# Side-chain edits in a helical minibinder against a Pseudomonas BPSL0761 family protein

The starting design was a 68-residue minibinder that laid two helices across a largely helical site on its target, a BPSL0761 family protein from Pseudomonas.

Target sequence, possibly one domain of the protein: MPIRRTIATVATRQFLKSLSRDTRLPVDIQQTAQQLLEQFPTGQDVLTLARRESYLQETVGFSQVFFSLGEGESAEQLQALINADASEV

Starting binder sequence: MSEKEKNKIIRELLKEAKEIAEFISAALGYLLSNLDDVDKEEFDKAIENMEKKQEKILEALEKLKKNQ

A model of the two together, with the target as the first chain:
Amino acid sequence: MPIRRTIATVATRQFLKSLSRDTRLPVDIQQTAQQLLEQFPTGQDVLTLARRESYLQETVGFSQVFFSLGEGESAEQLQALINADASEV
Amino acid sequence: MSEKEKNKIIRELLKEAKEIAEFISAALGYLLSNLDDVDKEEFDKAIENMEKKQEKILEALEKLKKNQ
């Protein structure tokens, strides 16, 4: 469950990027998407927070996990989205 | 789906995405500062609401890719 919202967060950011660059869309949509990207967590932000939460869960033993690094296919999916987010300047 | 309907959906999704970003920002400061004082039930409900918004966005993205 935390992995699902983690993936969805990075995927939503990619969606916002696609909107901000689609010149076929009304300019207000493109500009709103661009402004929102300034406050929306980056893939690197999500990764950093997920690693920090994993550390707290392991050391404290009980915490509410918001983001997760996942395992197997879901971890690969998350990494691919983070890599895509980082490769766009 | 018409361009007007598509743009209306996109504007709604942008509003939802803004609410997601605001929630994440607030939750990160709250979650990472002190977890023992958290009202877990209320926090879990807020996370569930955010996840519903995320699902709506991802489903709409799939439809937009299909319909160009």
């Amino acid at each position: 469950m935390p992995i699902r919202r983690t993936i969805a967060t990075v995927a939503t950011r990619q969606f916002l990027k696609s909107l901000s660059r689609d010149t076929r869309l009304p300019v207000d949509i493109q500009q709103t998407a661009q402004q929102l990207l300034e406050q929306f967590p980056t893939g690197q932000d999500v990764l950093t927070l997920a690693r920090r939460e994993s550390y707290l869960q392991e050391t404290v033993g009980f915490s509410q996990v918001f983001f997760s690094l996942g395992e197997g296919e879901s971890a690969e999916q998350l990494q691919a989205l983070i890599n895509a987010d980082a490769s766009e300047v | 789906m018409s361009e007007k309907e598509k743009n209306k959906i996109i504007r709604e999704l942008l509003k939802e995405a803004k609410e997601i970003a605001e929630f994440i920002s607030a939750a990160l400061g709250y979650l990472l500062s002190n977890l023992d004082d958290v009202d877990k039930e209320e926090f879990d409900k807020a996370i569930e609401n955010m996840e519903k918004k995320q699902e709506k966005i991802l489903e709409a993205l799939e439809k937009l890719k299909k319909n160009q």

All structures and binding outcomes here were computed, not measured.

On the binder's first helix, Ile10, Leu13 and Leu14 covered a hydrophobic patch that included target Phe15, Leu19 and Ile29, while binder Arg11 formed a salt bridge with target Asp28. Further along, binder Ile20 and Ala21 met target Phe40, and binder Phe23, Ile24 and Ala27 gathered around target Phe66. The second helix engaged target Arg5 through Ile47, Met50, Glu51 and Gln54. Each round edited the best design so far, called the template.

## Round 1: R11D and K18D

In the prediction, R11D with K18D seemed to hurt binding severely. Binder Arg11 had paired with target Asp28 and rested on target Ile29, and binder Lys18 had lain against target Leu36. The variant could not be placed reliably, so its contacts were unknown. An aspartate facing target Asp28 would probably be repelled, and both new side chains offered less packing surface, but the two effects were not separated.

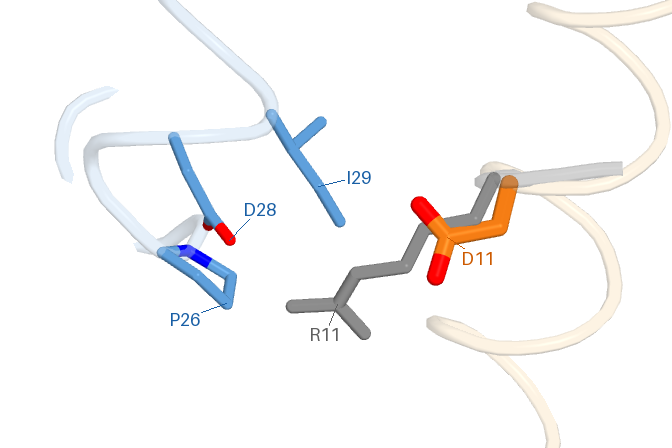
R11D beside target Pro26, Asp28 and Ile29, with the old side chain gray, the new one orange and target residues blue. Throughout, dashed lines are the polar contacts of just the one model drawn; the description keeps to bonds found in a majority of the models.

## Round 2: N7S and K18G

The variant carrying N7S and K18G was predicted to bind more weakly than the template. Binder Asn7 had sat against target Pro26 and Ile29, which Ser7 only grazed. Gly18 likewise kept little of the lysine's contact with target Leu36. Thinner packing at either site could explain the loss, as could glycine's tendency to destabilize helices.

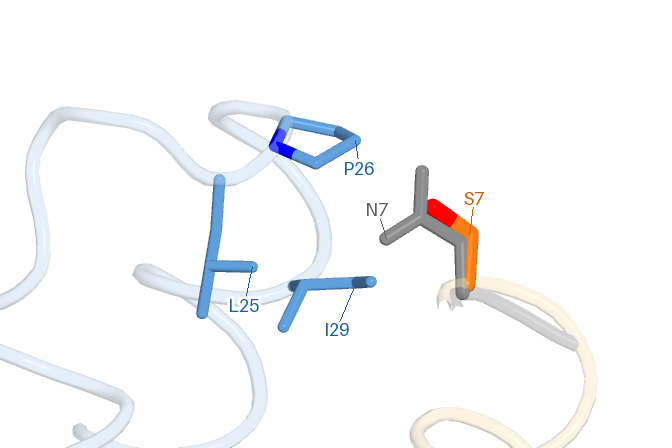
N7S with target Leu25, Pro26 and Ile29.

## Round 3: A21Q and F43M

With A21Q and F43M, the binder's modelled engagement with the target was impaired. Binder Gln21 kept the alanine's contact with target Phe40 and also reached target Gln39, whereas binder Met43 lost the phenylalanine's contact with target Gln64. Elsewhere, binder Ile57 left target Thr12, and binder Glu51 gained a hydrogen bond to the backbone of target Met1. The larger glutamine may have shifted the fit, although neither edit was tested alone.

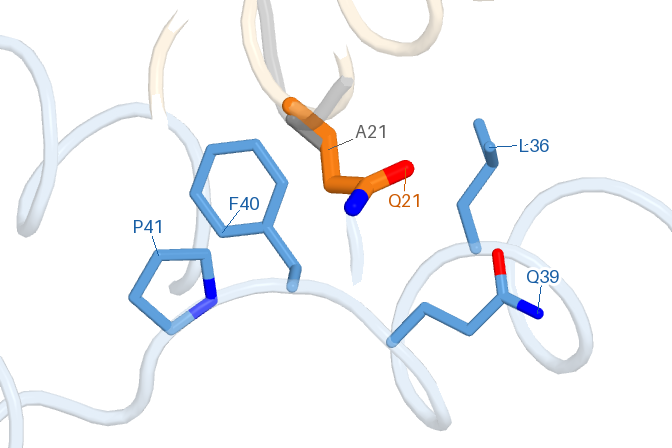
A21Q with target Leu36, Gln39, Phe40 and Pro41.

## Round 4: K6R and E51D

Once K6R and E51D were in the sequence, predicted affinity was higher. Binder Lys6 had made no lasting contact, while Arg6 brushed target Leu25. The shorter Asp51 kept the salt bridge to target Arg5 but no longer packed against it, and neither did binder Ile47. Binder Leu32 gained contact with target Arg52. These small shifts did not show which edit helped, and both entered the template.

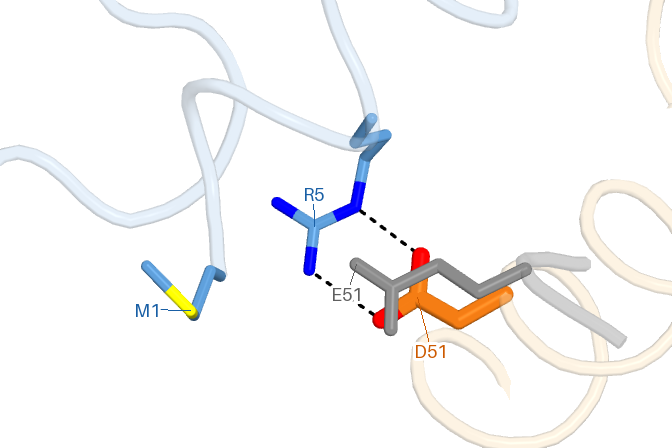
E51D with target Met1 and Arg5.

## Round 5: L28E

Introducing L28E raised computed binding to the target. Binder Glu28 lay against target Leu49 as the leucine had, so the contacts did not explain the gain. One possibility is that glutamate's methylene groups supplied enough packing while its charged tip suited a partly exposed position. The edit was carried forward.

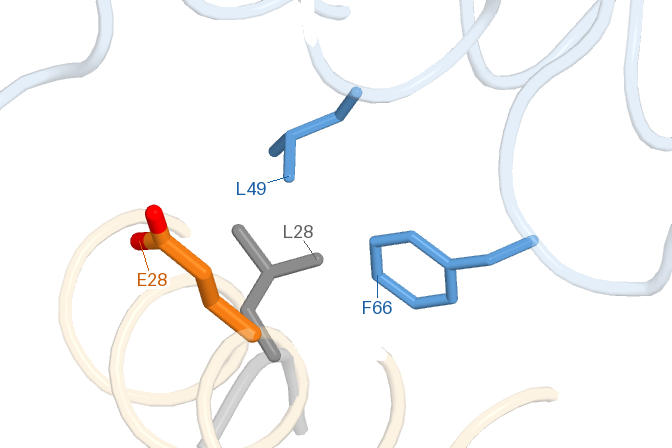
L28E with target Leu49 and Phe66.

## Round 6: E22N and M50W

E22N and M50W left the binder's predicted hold on the target looser than the template's. Binder Asn22 lost the glutamate's marginal contact with target Gln39. Binder Trp50 kept the methionine's partners, target Arg5 and Phe66, and added Phe67. Binder Leu31 reached target Glu53, but binder Phe23 came away from target Phe66. The bulky indole may have disturbed packing there, though E22N could also have contributed.

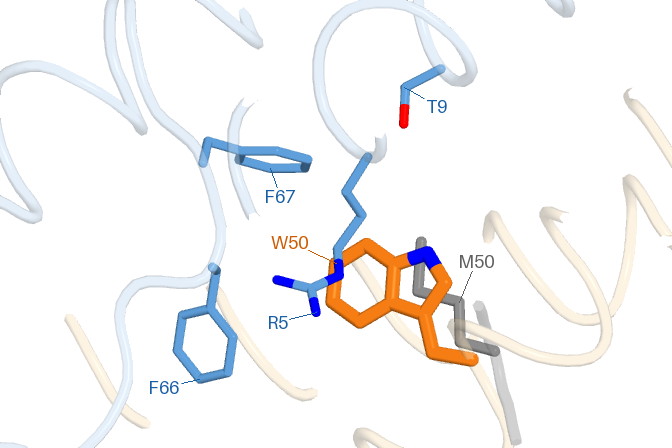
M50W with target Arg5, Thr9, Phe66 and Phe67.

## Round 7: L58M and L61I

Together, L58M and L61I seemed to help binding in the model. Binder Met58 retained the leucine's contact with target Ala8 and extended to Ala11, while binder Ile61 stayed on target Phe15. The gain came even though binder Leu14 lost target Ile29 and binder Glu55 lost its salt bridge to target Arg4. A longer, flexible methionine may cover the two small alanines better, but its effect was not isolated. Both edits joined the template.

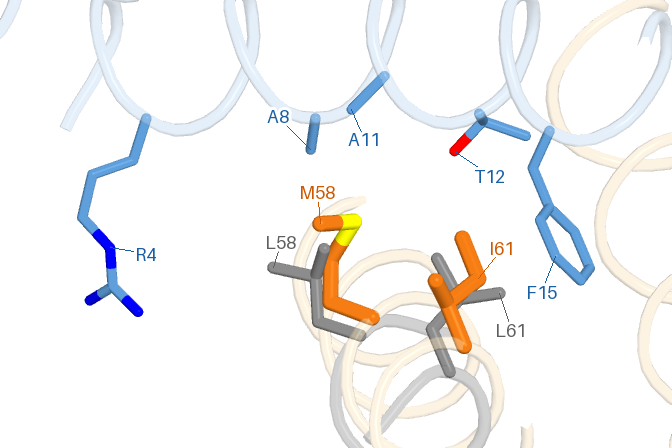
L58M and L61I with target Arg4, Ala8, Ala11, Thr12 and Phe15.

## Round 8: L35P

The L35P variant was predicted to bind far more weakly than the template. Leu35, in the loop between the binder's helices, had no stable target contact, yet the variant had no dependable binding position. Proline restricts the backbone and may have distorted the turn that aligns the helices.

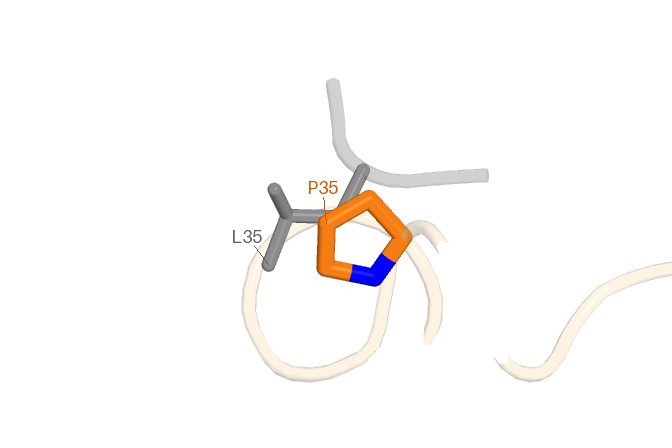
L35P, with the variant laid onto the template's pose and no target residue close enough to draw.

## Round 9: L14Q and L31M

When the binder took on L14Q and L31M, its predicted engagement was greatly impaired. Binder Leu14 had nestled against target Thr32 and Ala33, and binder Leu31 against target Phe66. The new complex was too uncertain to assign contacts. Methionine largely preserves leucine's character, which made the polar glutamine the likelier cause, but this round alone could not establish that.

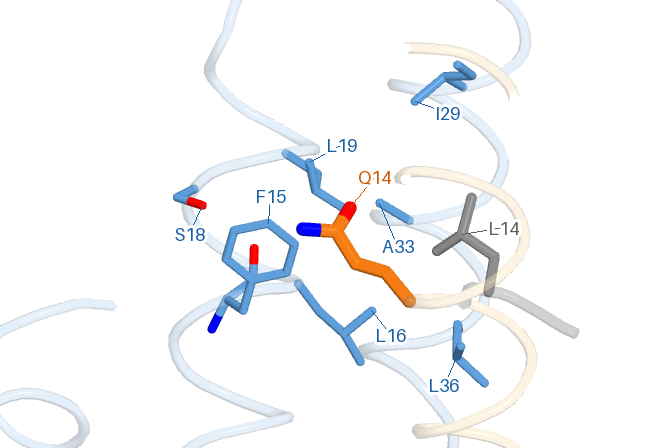
L14Q, overlaid on the template's pose, with target residues including Phe15, Leu19, Ile29 and Ala33.

## Round 10: A27F

With A27F in place, computed affinity was essentially unchanged. Binder Ala27 had no persistent contact in this template, whereas Phe27 reached target Phe66. Binder Leu31 and Phe43 also picked up target Phe62 and Gln64, respectively. The site apparently had room for a ring without needing one, and the edit was not kept.

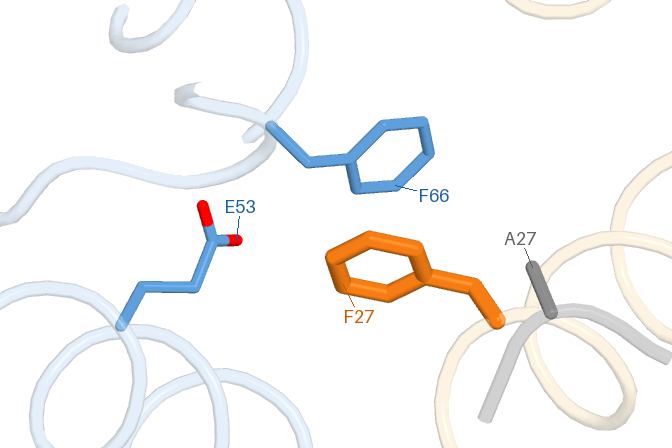
A27F with target Glu53 and Phe66.

## Round 11: F43L

Introducing F43L left predicted binding intact. Binder Phe43 lacked a regular partner in the template, while Leu43 met target Phe66. Binder Ile24 and Met50 lost that same ring, and binder Leu31 gained target Glu53. Packing appeared to have been redistributed without net benefit, so the template stood.

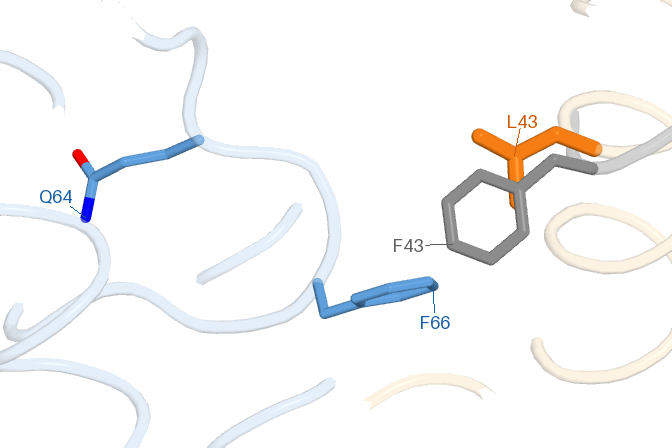
F43L with target Gln64 and Phe66.

## Round 12: F43S

F43S left the modelled hold on the target about as it was. Binder Ser43 only skimmed target Gln64, and binder Leu31 again reached target Glu53. Tolerance of a small polar residue suggested that the template's ring contributed little to the interface. The edit was not adopted.

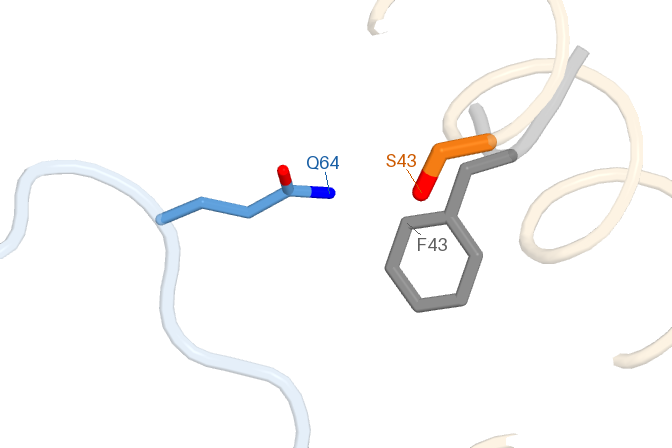
F43S with target Gln64.

## Round 13: D51S

D51S seemed not to matter for predicted binding. Binder Ser51 replaced the aspartate's salt bridge to target Arg5 with a hydrogen bond, and packing against that arginine passed from binder Met50 to Ile47. A neutral polar partner therefore appeared sufficient, though the template retained Asp51.

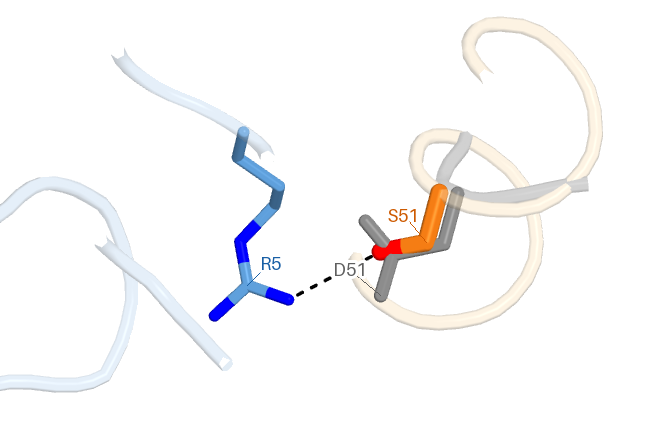
D51S with target Arg5.

## Round 14: F23I

The F23I variant and the template were predicted to bind about equally. Binder Ile23 rested on target Phe66 as the phenylalanine had, and binder Leu31 gained target Glu53. The contact at position 23 apparently did not depend on aromatic stacking. The template was unchanged.

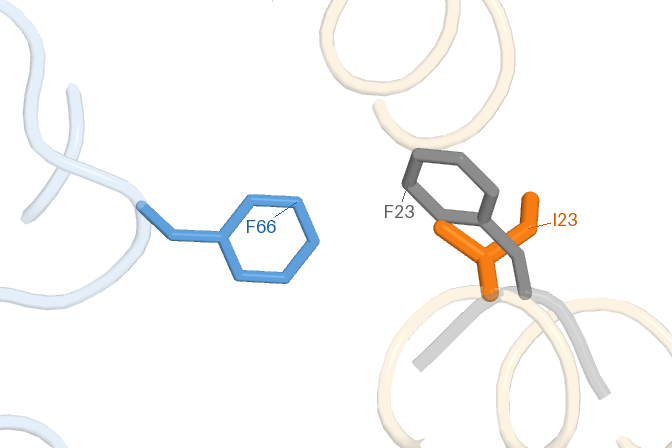
F23I with target Phe66.

## Round 15: L14Q

With L14Q alone, the binder's expected engagement was severely impaired. Binder Leu14 had packed against target Thr32 and Ala33, and the glutamine variant again could not be positioned with confidence. This edit was thus enough to produce a loss like that in round 9, without L31M. Burying an amide in a largely hydrophobic patch probably cost hydrogen bonds to water that the target could not replace.

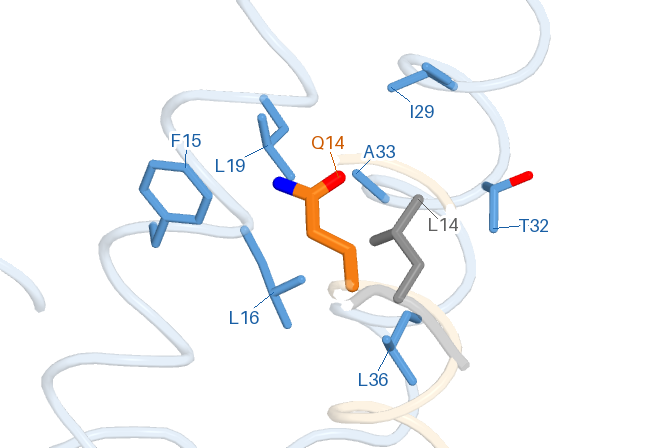
L14Q, overlaid on the template's pose, with target residues including Leu19, Ile29, Thr32 and Ala33.

## Round 16: F43K and M50P

Once F43K and M50P were present, predicted affinity was far lower. Binder Pro50 lost the methionine's contacts with target Arg5 and Phe66, and binder Gln54 lost its hydrogen bond to the backbone of that arginine. Binder Lys43 newly met target Phe62, and binder Leu14 and Leu35 gained target Ile29 and Leu56, respectively. Because position 43 had tolerated other edits, a proline disrupting the second helix was the more plausible cause.

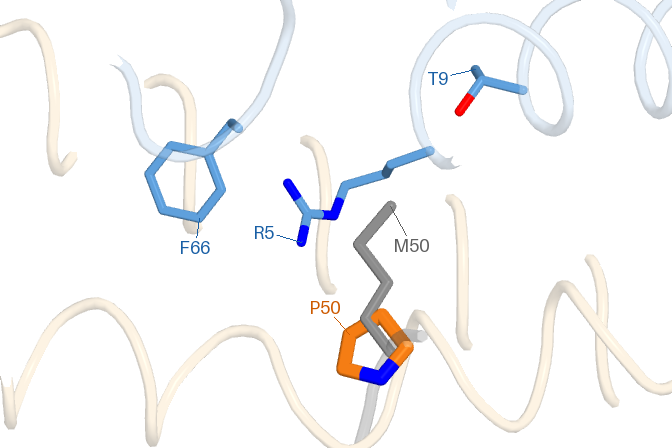
M50P with target Arg5, Thr9 and Phe66.

## Round 17: F23W

Introducing F23W left computed binding at about the template's level. Binder Trp23 maintained the contact with target Phe66, while binder Leu31 and Phe43 gained target Glu53 and Gln64, respectively. Taken with round 14, this suggested that position 23 accepted hydrophobic side chains of quite different sizes. The template kept Phe23.

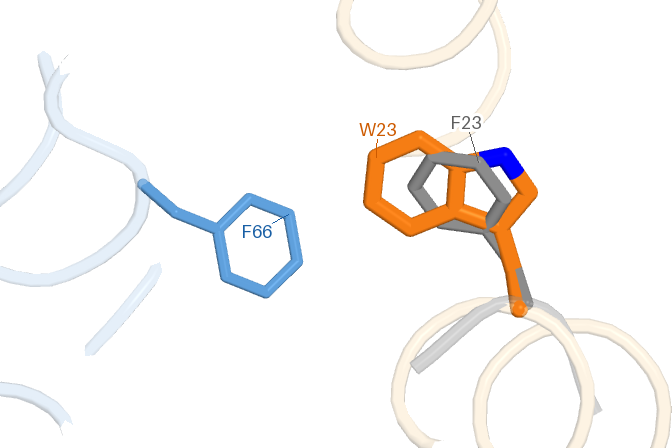
F23W with target Phe66.

## Round 18: Q54L and Q68K

Q54L and Q68K left the binder's predicted hold much as it was. Binder Leu54 still lay against target Arg5 and Ala8 but gave up the glutamine's hydrogen bonds to target Thr9 and the Arg5 backbone. At the binder's previously unengaged terminus, Lys68 grazed target Arg24, and binder Leu14 regained target Ile29. Nonpolar packing may have offset the missing hydrogen bonds. Neither edit was retained.

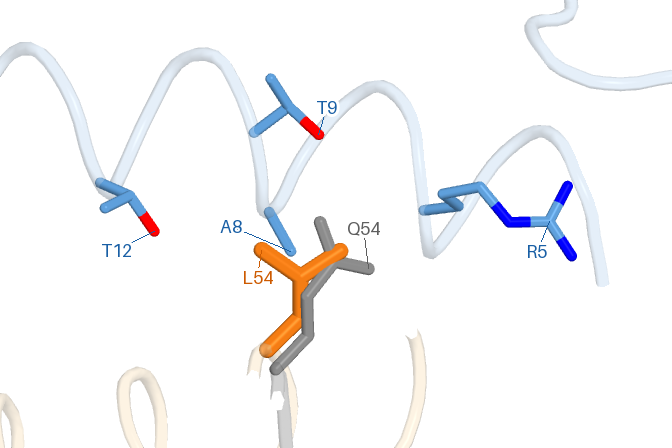
Q54L with target Arg5, Ala8, Thr9 and Thr12.

## Round 19: L35I and D51E

L35I with D51E seemed to make little difference to modelled binding. Unlike the leucine, binder Ile35 settled against target Leu56 and Phe62. Binder Glu51 kept the salt bridge to target Arg5 and packed against it again, as did binder Ile47, while binder Met50 lost that contact. Binder Phe43 also met target Gln64. The result hinted that the length of the acid at position 51 mattered little, and the template stayed the same.

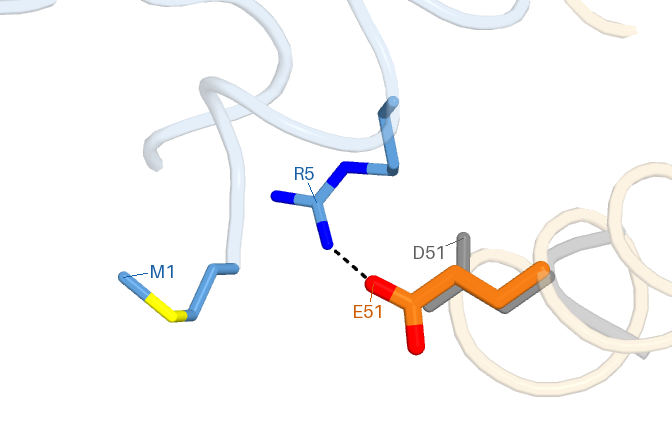
D51E with target Met1 and Arg5.

## The final design

The best design was the template established in round 7, carrying K6R, L28E, E51D, L58M and L61I. It was predicted to bind far better than the starting design, and its interface was modelled with confidence.

Final binder sequence: MSEKERNKIIRELLKEAKEIAEFISAAEGYLLSNLDDVDKEEFDKAIENMDKKQEKIMEAIEKLKKNQ

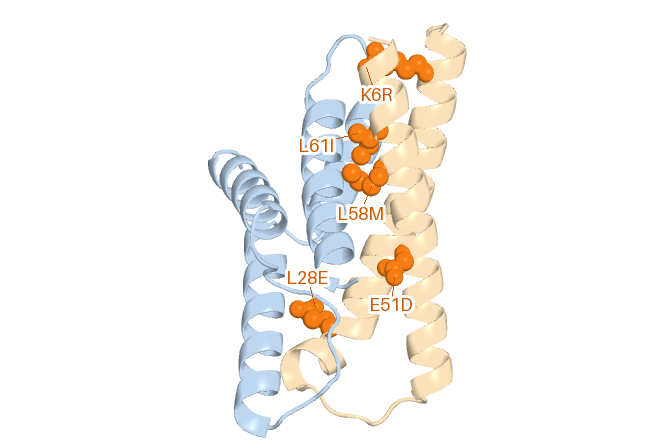
The whole final complex, with the target pale blue, the binder pale orange and side chains that differ from the start as orange spheres.

## What the target wants from a binder

The predictions favored two intact helices presenting a mostly hydrophobic face. The clearest preference was at binder position 14, where leucine against target Thr32 and Ala33 fared far better than glutamine. Binder Ile10, Leu13, Ile61 and Leu64 covered the neighboring patch around target Phe15 and Leu19. Binder Ile20 and Ala21 met target Phe40, while binder Phe23, Ile24, Leu31, Ile47 and Met50 surrounded target Phe66. Several of these positions were never edited, so their importance rested on contacts alone.

Predicted gains came from binder Glu28, from Arg6 with Asp51, and from Met58 with Ile61. Opposite target Arg5, an acid or a serine served at binder position 51, and leucine could replace Gln54 in a paired edit. Binder positions 23, 27 and 43 accepted varied side chains, but extra contacts there brought no clear benefit.

The predictions also favored keeping binder Arg11 opposite target Asp28 and the long Lys18 over target Leu36, along with binder Asn7, Ala21 and Met50, although this evidence came from paired edits. They weighed most heavily against the polar glutamine at position 14, aspartates at 11 and 18 together, and proline in the connecting loop or, probably, within the second helix.